User: What surface does this nanobody cover on its target, an NYN domain-containing protein from Pseudomonadota?

Target: MAKIDNKPTPTPISTPDEKSPSTVTYRDLAFKSRTLVLADGRNFAVAQGRIQTGDSALIAFLEKHPEFQREFDSAAGA

Starting nanobody: QVQLVESGGGLVQAEGSLRLSCLVSGDTSYKGVMGWYRQAPGKQREFVARIYEYGDTDYADSVRGRFTISKDNSKKTLYLQMGSLQPEDTAVYYCRLYYKYTYWGQGTQVTVSS

Computed backbone of the complex, before any changes:
């Protein structure tokens, strides 16, 4: 096991809407590291094959992106 | 529809080398993140190495510099070259493919004698 992800994400609130944002993790199947640029000009980093976010625009982007899959936590990083 | 078959395990002396192979079968089975994991008796299965679709690699700290993951797309085969083996590397080694679902092989035993 590599020490790839020792950055615990604060547990935000649930649901994908404004009232309960939570962080979700996506696995990058294609690259270990890259920068994603959204249409609004913001960028987000993929590190160690993962990206964690509560940002709804990024989540929508990742959900439809064929090279990303949501990782349901089974001890991510373990 | 995806099957993973490991081979290459066995008994080897400390400081020795071994190469594991994992043959992947299925139409779209050779995509996504592939890797090797291992499990010693009484321990949790642990990450060893992974290779991303376009060749990026990642290793557990305990094997970095000693093990090399690679793949041969024409043979649909994932490899793990293991060098400088120590008794602590003794485990069942599993091939993993992560694409939509997680697929595991049945494992191959590696035993490193002192």

Advisor: It covers the target's stretch from Arg27 to Lys32, where a strand runs into a loop and charged residues flank the hydrophobic Leu29, Ala30 and Phe31. It also reaches Gly49 and Gln69. Numbering is sequential along each chain, with no antibody scheme applied. All structures and binding effects here are computed, and none is measured. Each step is compared with the reference, the best design so far.

User: What does Y98K do in the binder's CDR3?

Advisor: It is predicted to impair binding. Tyr98 rests against the target's Arg27 and Leu29, and with lysine the binder has no reliable placement. Trading a ring for a positive charge beside Arg27 plausibly costs packing and adds repulsion.

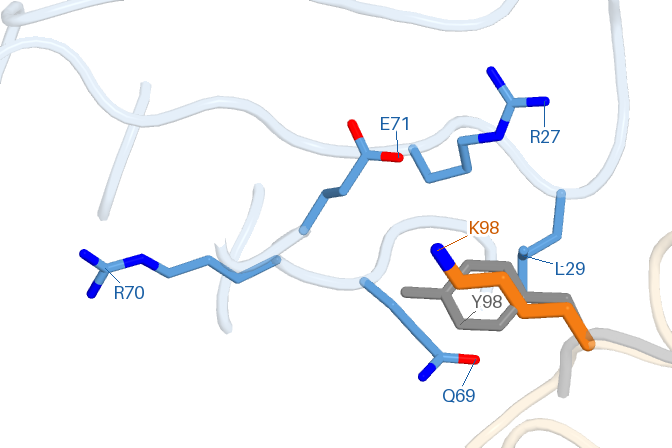
Y98K laid onto the earlier pose near Arg27 and Leu29, with the old side chain gray, the new one orange and target residues blue. Throughout, dashed lines are the polar contacts of just the one model drawn; a bond that most other predictions lack is treated as absent in the text.

User: And D56W in CDR2?

Advisor: Computed binding goes down. The binder's Asp56 lies against the target's Lys32 and hydrogen bonds to its backbone. With tryptophan the docking becomes uncertain, perhaps because a bulky, neutral ring cannot replace that small acidic group.

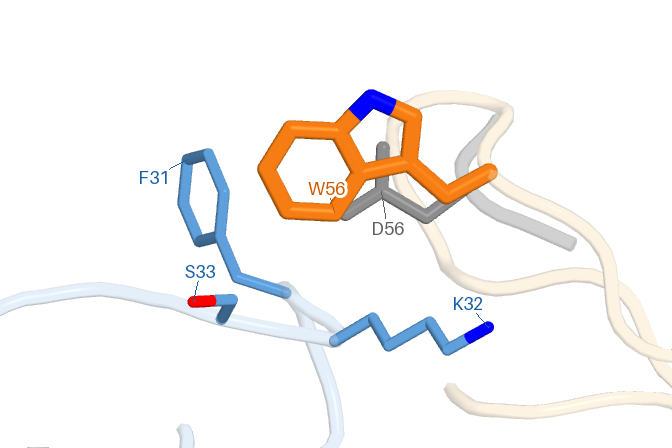
D56W beside the target's Phe31, Lys32 and Ser33.

User: What about R50W, also in CDR2?

Advisor: Predicted affinity is lower. The binder's Arg50 touches the target's Arg27 and sits near its Arg50 too. Removing a like charge might seem helpful, but the tryptophan variant finds no dependable pose. The ring may fit poorly, though the contacts do not settle this.

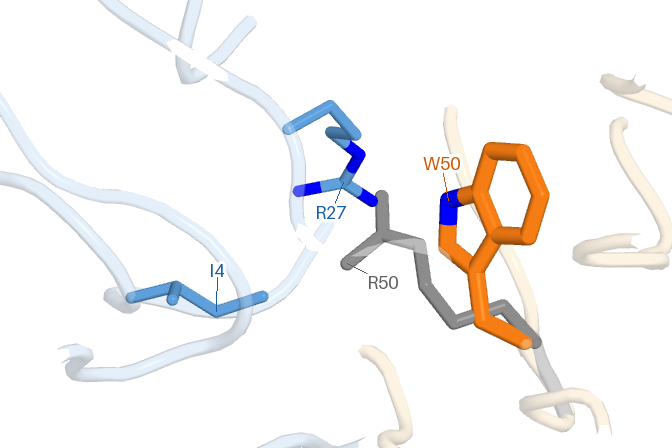
R50W laid onto the earlier pose, near the target's Ile4 and Arg27.

User: How do Y52W and Y98E fare together?

Advisor: The pair is predicted to improve binding and becomes the reference. The binder's Tyr52 lies against the target's Asp28, Ala30, Phe31, Lys32 and Gly49. Tryptophan extends the packing to Leu29 and Gln48 and hydrogen bonds to the Asp28 backbone, as its ring NH allows. Glu98 gives up tyrosine's contact with Leu29 but forms a salt bridge with Arg27. Both changes make chemical sense, and neither can be credited alone.

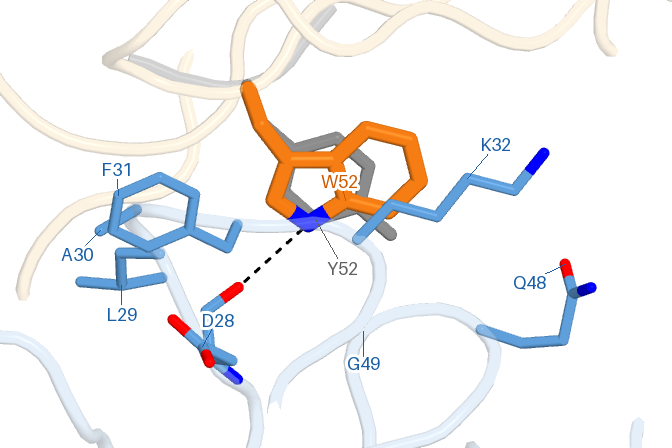
Y52W among the target's Asp28 to Lys32, Gln48 and Gly49.

User: What happens with Y54R and D56T in CDR2?

Advisor: Predicted affinity falls. In the reference, Tyr54 covers the target's Ala30 and Phe31, while Asp56 holds the Lys32 backbone. The double mutant cannot be placed with confidence. It loses a ring and makes the loop more positive near Lys32, and either mutation could be responsible.

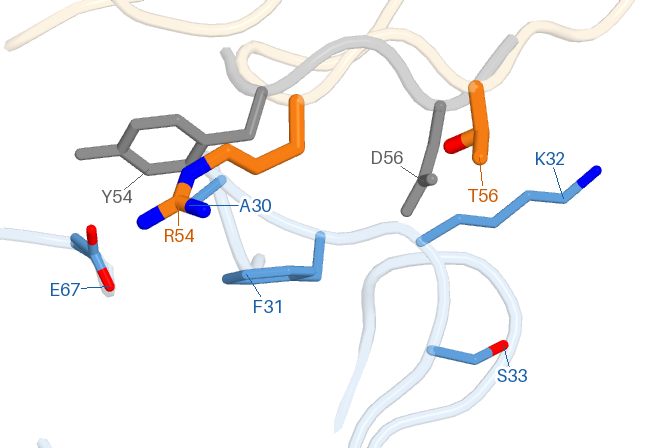
Y54R and D56T with the target's Ala30 to Ser33 and Glu67.

User: Does R96N in CDR3 change anything?

Advisor: Predicted affinity is about the same, so Arg96 stays. Its charge lies near the target's Arg27, whereas asparagine makes no lasting contact. Any repulsion there seems to cost little.

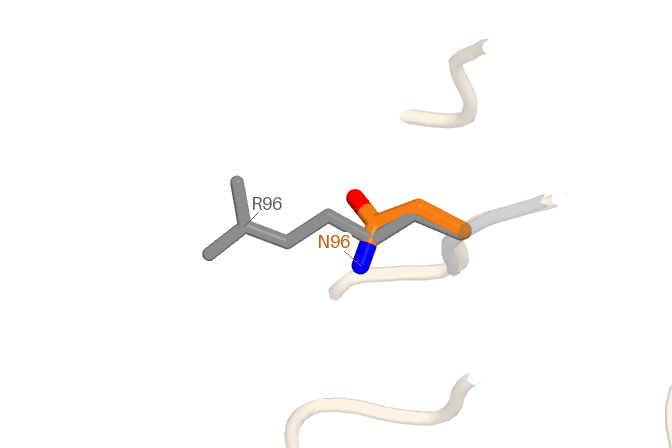
R96N with the old binder laid onto the new pose, and no target residue close enough to draw.

User: And Y101G, further along that loop?

Advisor: It comes out ahead in the prediction and is carried forward. Tyr101 has no consistent contact with the target, while Gly101 makes a backbone hydrogen bond to Gln69. Glycine's flexibility may let the main chain approach. Elsewhere, the binder's Val33 gains contact with the target's Arg27, and its Tyr99 leaves Leu29.

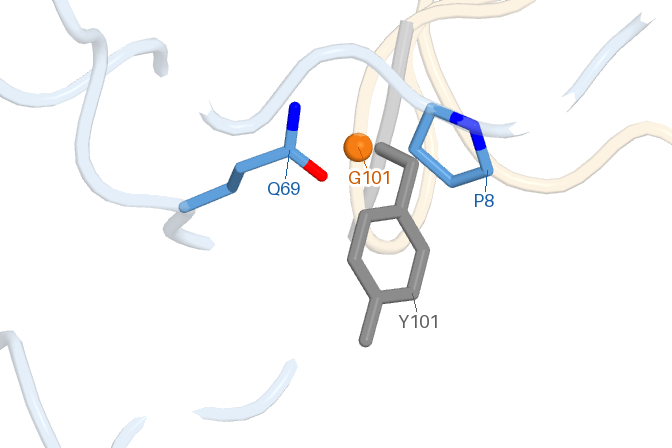
Y101G near the target's Pro8 and Gln69, with the old binder laid onto the new pose.

User: What does D56N do?

Advisor: Computed binding drops sharply. Asp56 hydrogen bonds to the target's Lys32 backbone, and with asparagine the binder has no trustworthy pose. Since the two side chains are nearly the same size, the loss probably reflects the missing negative charge or altered hydrogen bonding.

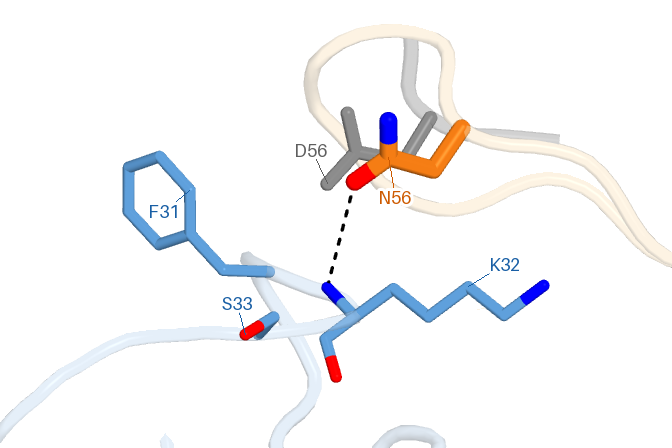
D56N next to the target's Phe31, Lys32 and Ser33.

User: How about W52Y with E98S?

Advisor: Predicted affinity is far lower, and the docking is unresolved. The pair removes both the tryptophan that bonds to the target's Asp28 backbone and the glutamate that pairs with Arg27. Tyr52 works in the starting design, but alongside Tyr98, so this step cannot tell which loss matters more.

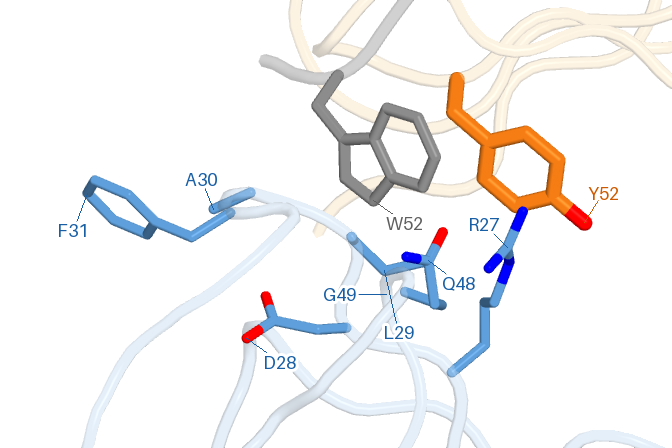
W52Y beside the target's Arg27 to Phe31, Gln48 and Gly49.

User: What is the effect of K100R in CDR3?

Advisor: Computed binding is essentially unchanged, and Lys100 is kept. Both residues make a backbone hydrogen bond to the target's Gln69, which suggests that the choice between these positive side chains matters little.

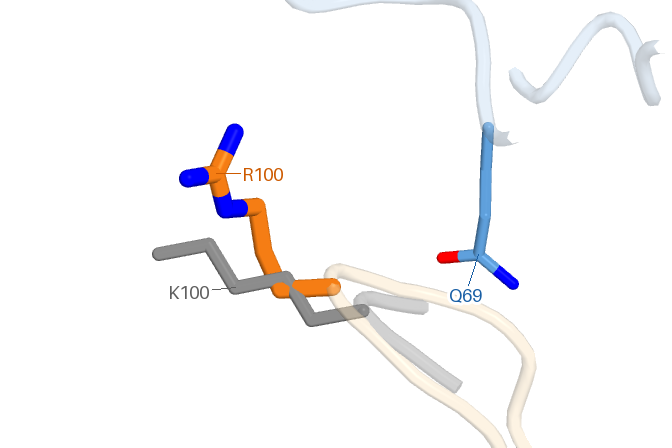
K100R beside the target's Gln69.

User: And Y103N, at the end of CDR3?

Advisor: It comes out level in the prediction, leaving the reference as it is. Neither tyrosine nor asparagine keeps in touch with the target from this position.

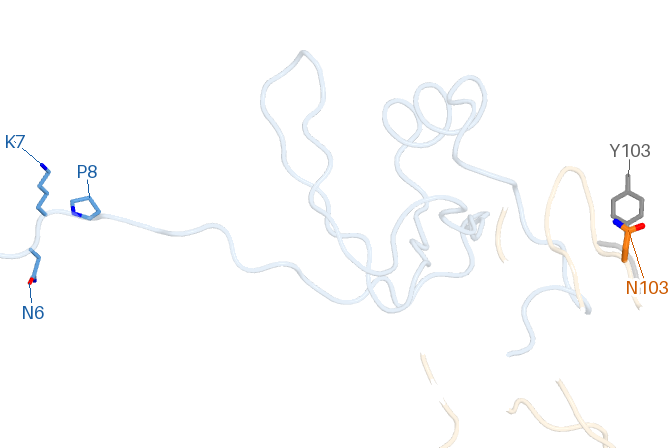
Y103N with the target's Asn6, Lys7 and Pro8.

User: What does E53A do in CDR2?

Advisor: Predicted affinity rises, making this the new reference. Glutamate and alanine both form a main-chain hydrogen bond with the target's Leu29 backbone. The differences lie elsewhere: the binder's Tyr54 gains a backbone bond to Ala30, and its Tyr99 returns to Leu29. A small, neutral side chain may let CDR2 settle more closely along the target.

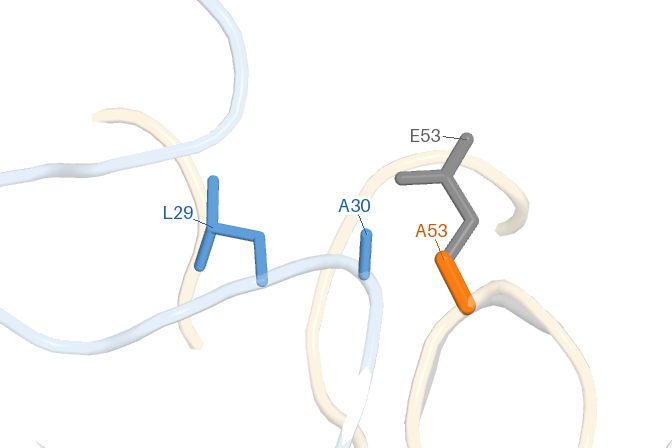
E53A next to the target's Leu29 and Ala30.

User: What about V33L in CDR1?

Advisor: It is predicted to improve binding, and Leu33 joins the reference. Valine and leucine both lie against the target's Arg27 and Leu29, while the binder's Tyr99 loses its Leu29 contact. The longer leucine may fill the space better, although the contacts alone do not explain the gain.

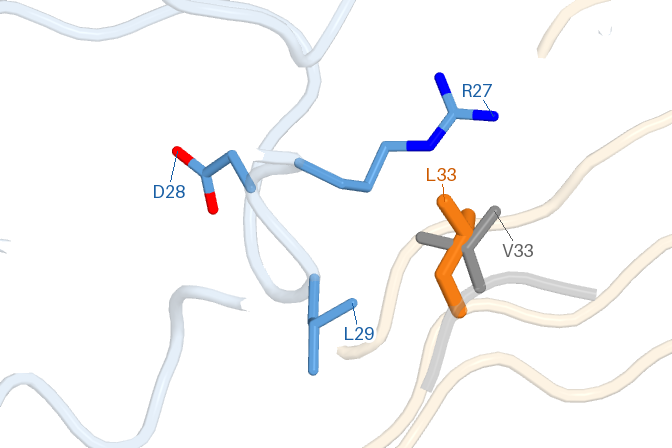
V33L with the target's Arg27, Asp28 and Leu29.

User: How does D58W in CDR2 compare?

Advisor: It comes out behind in the prediction. The binder's Asp58 touches the target's Lys32 and forms a salt bridge with it. Tryptophan keeps the touch but cannot pair with the charge, which probably accounts for the loss.

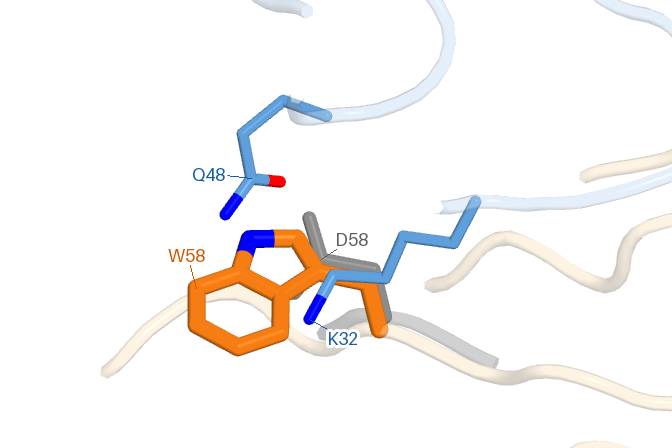
D58W near the target's Lys32 and Gln48.

User: And W52E?

Advisor: Predicted affinity falls steeply. In the reference, Trp52 bonds to the backbones of the target's Asp28 and Phe31 and nestles against Leu29 through Lys32 and Gly49. Glutamate leaves the binder without a credible pose. It lacks both the broad ring and the hydrogen bond donor, and would put a charge against a largely nonpolar patch.

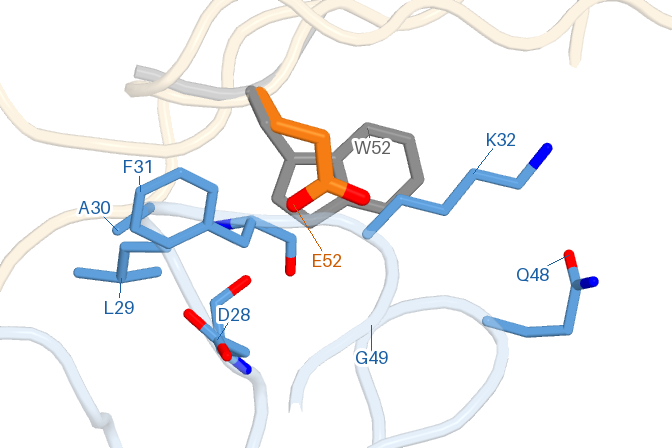
W52E laid onto the earlier pose, among the target's Asp28 to Lys32, Gln48 and Gly49.

User: What happens with D56V?

Advisor: Computed binding goes down, so Asp56 remains. Valine still touches the target's Lys32 but loses the hydrogen bond to its backbone. The binder's Tyr54 also trades its backbone bond with Ala30 for a hydrogen bond to Glu67. Every replacement tried at position 56 removes the negative charge, which suggests that it matters, though the contacts do not show why asparagine costs so much.

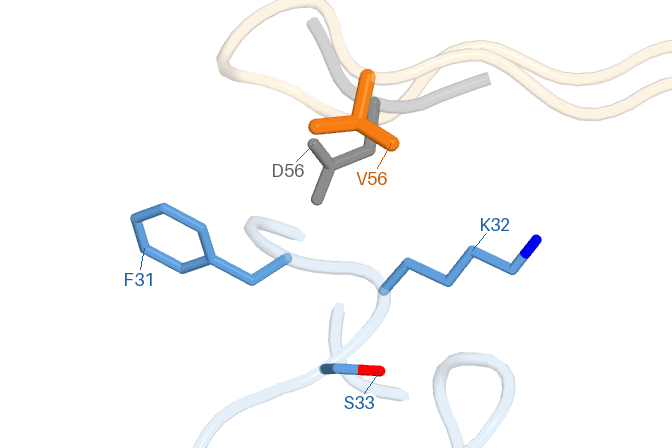
D56V beside the target's Phe31, Lys32 and Ser33.

User: Which design is best overall?

Advisor: The one carrying V33L, Y52W, E53A, Y98E and Y101G. Its predicted affinity is far higher than that of the starting nanobody, and its interface is modelled with confidence.

Final nanobody: QVQLVESGGGLVQAEGSLRLSCLVSGDTSYKGLMGWYRQAPGKQREFVARIWAYGDTDYADSVRGRFTISKDNSKKTLYLQMGSLQPEDTAVYYCRLEYKGTYWGQGTQVTVSS

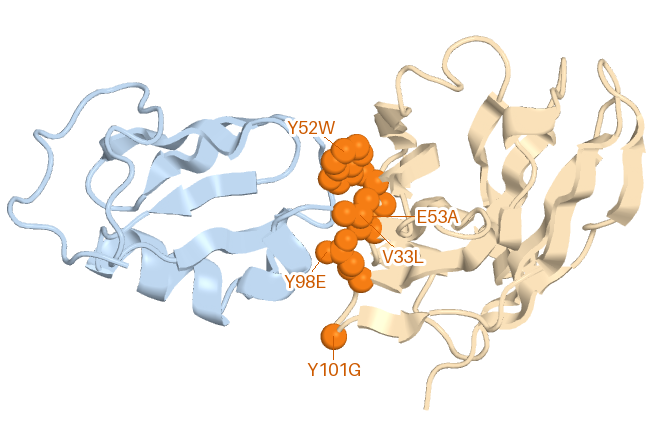
The whole final complex, with the target pale blue, the binder pale orange and side chains that differ from the start as orange spheres.

User: So what does this target want from a binder?

Advisor: The predictions favor a close fit along the target's Arg27 to Lys32, with nonpolar packing in the middle and acidic partners at both ends. On the binder, Trp52 supplies a large ring that also bonds to the target's backbone. Tyr54 covers the target's Ala30 and Phe31, and Leu33 meets its Arg27 and Leu29. The binder's Asp56 and Asp58 engage Lys32, while Glu98 pairs with Arg27, though its benefit is seen only together with Trp52.

Small residues are favored at two places where the binder's main chain makes the bond: alanine at 53, facing the target's Leu29, and glycine at 101, facing Gln69. The swaps tried at binder positions 96, 100 and 103 make little difference.

The predictions argue against glutamate at binder position 52, lysine at 98 and tryptophan at 50 or 58, and against replacing Asp56, even with the similarly shaped asparagine.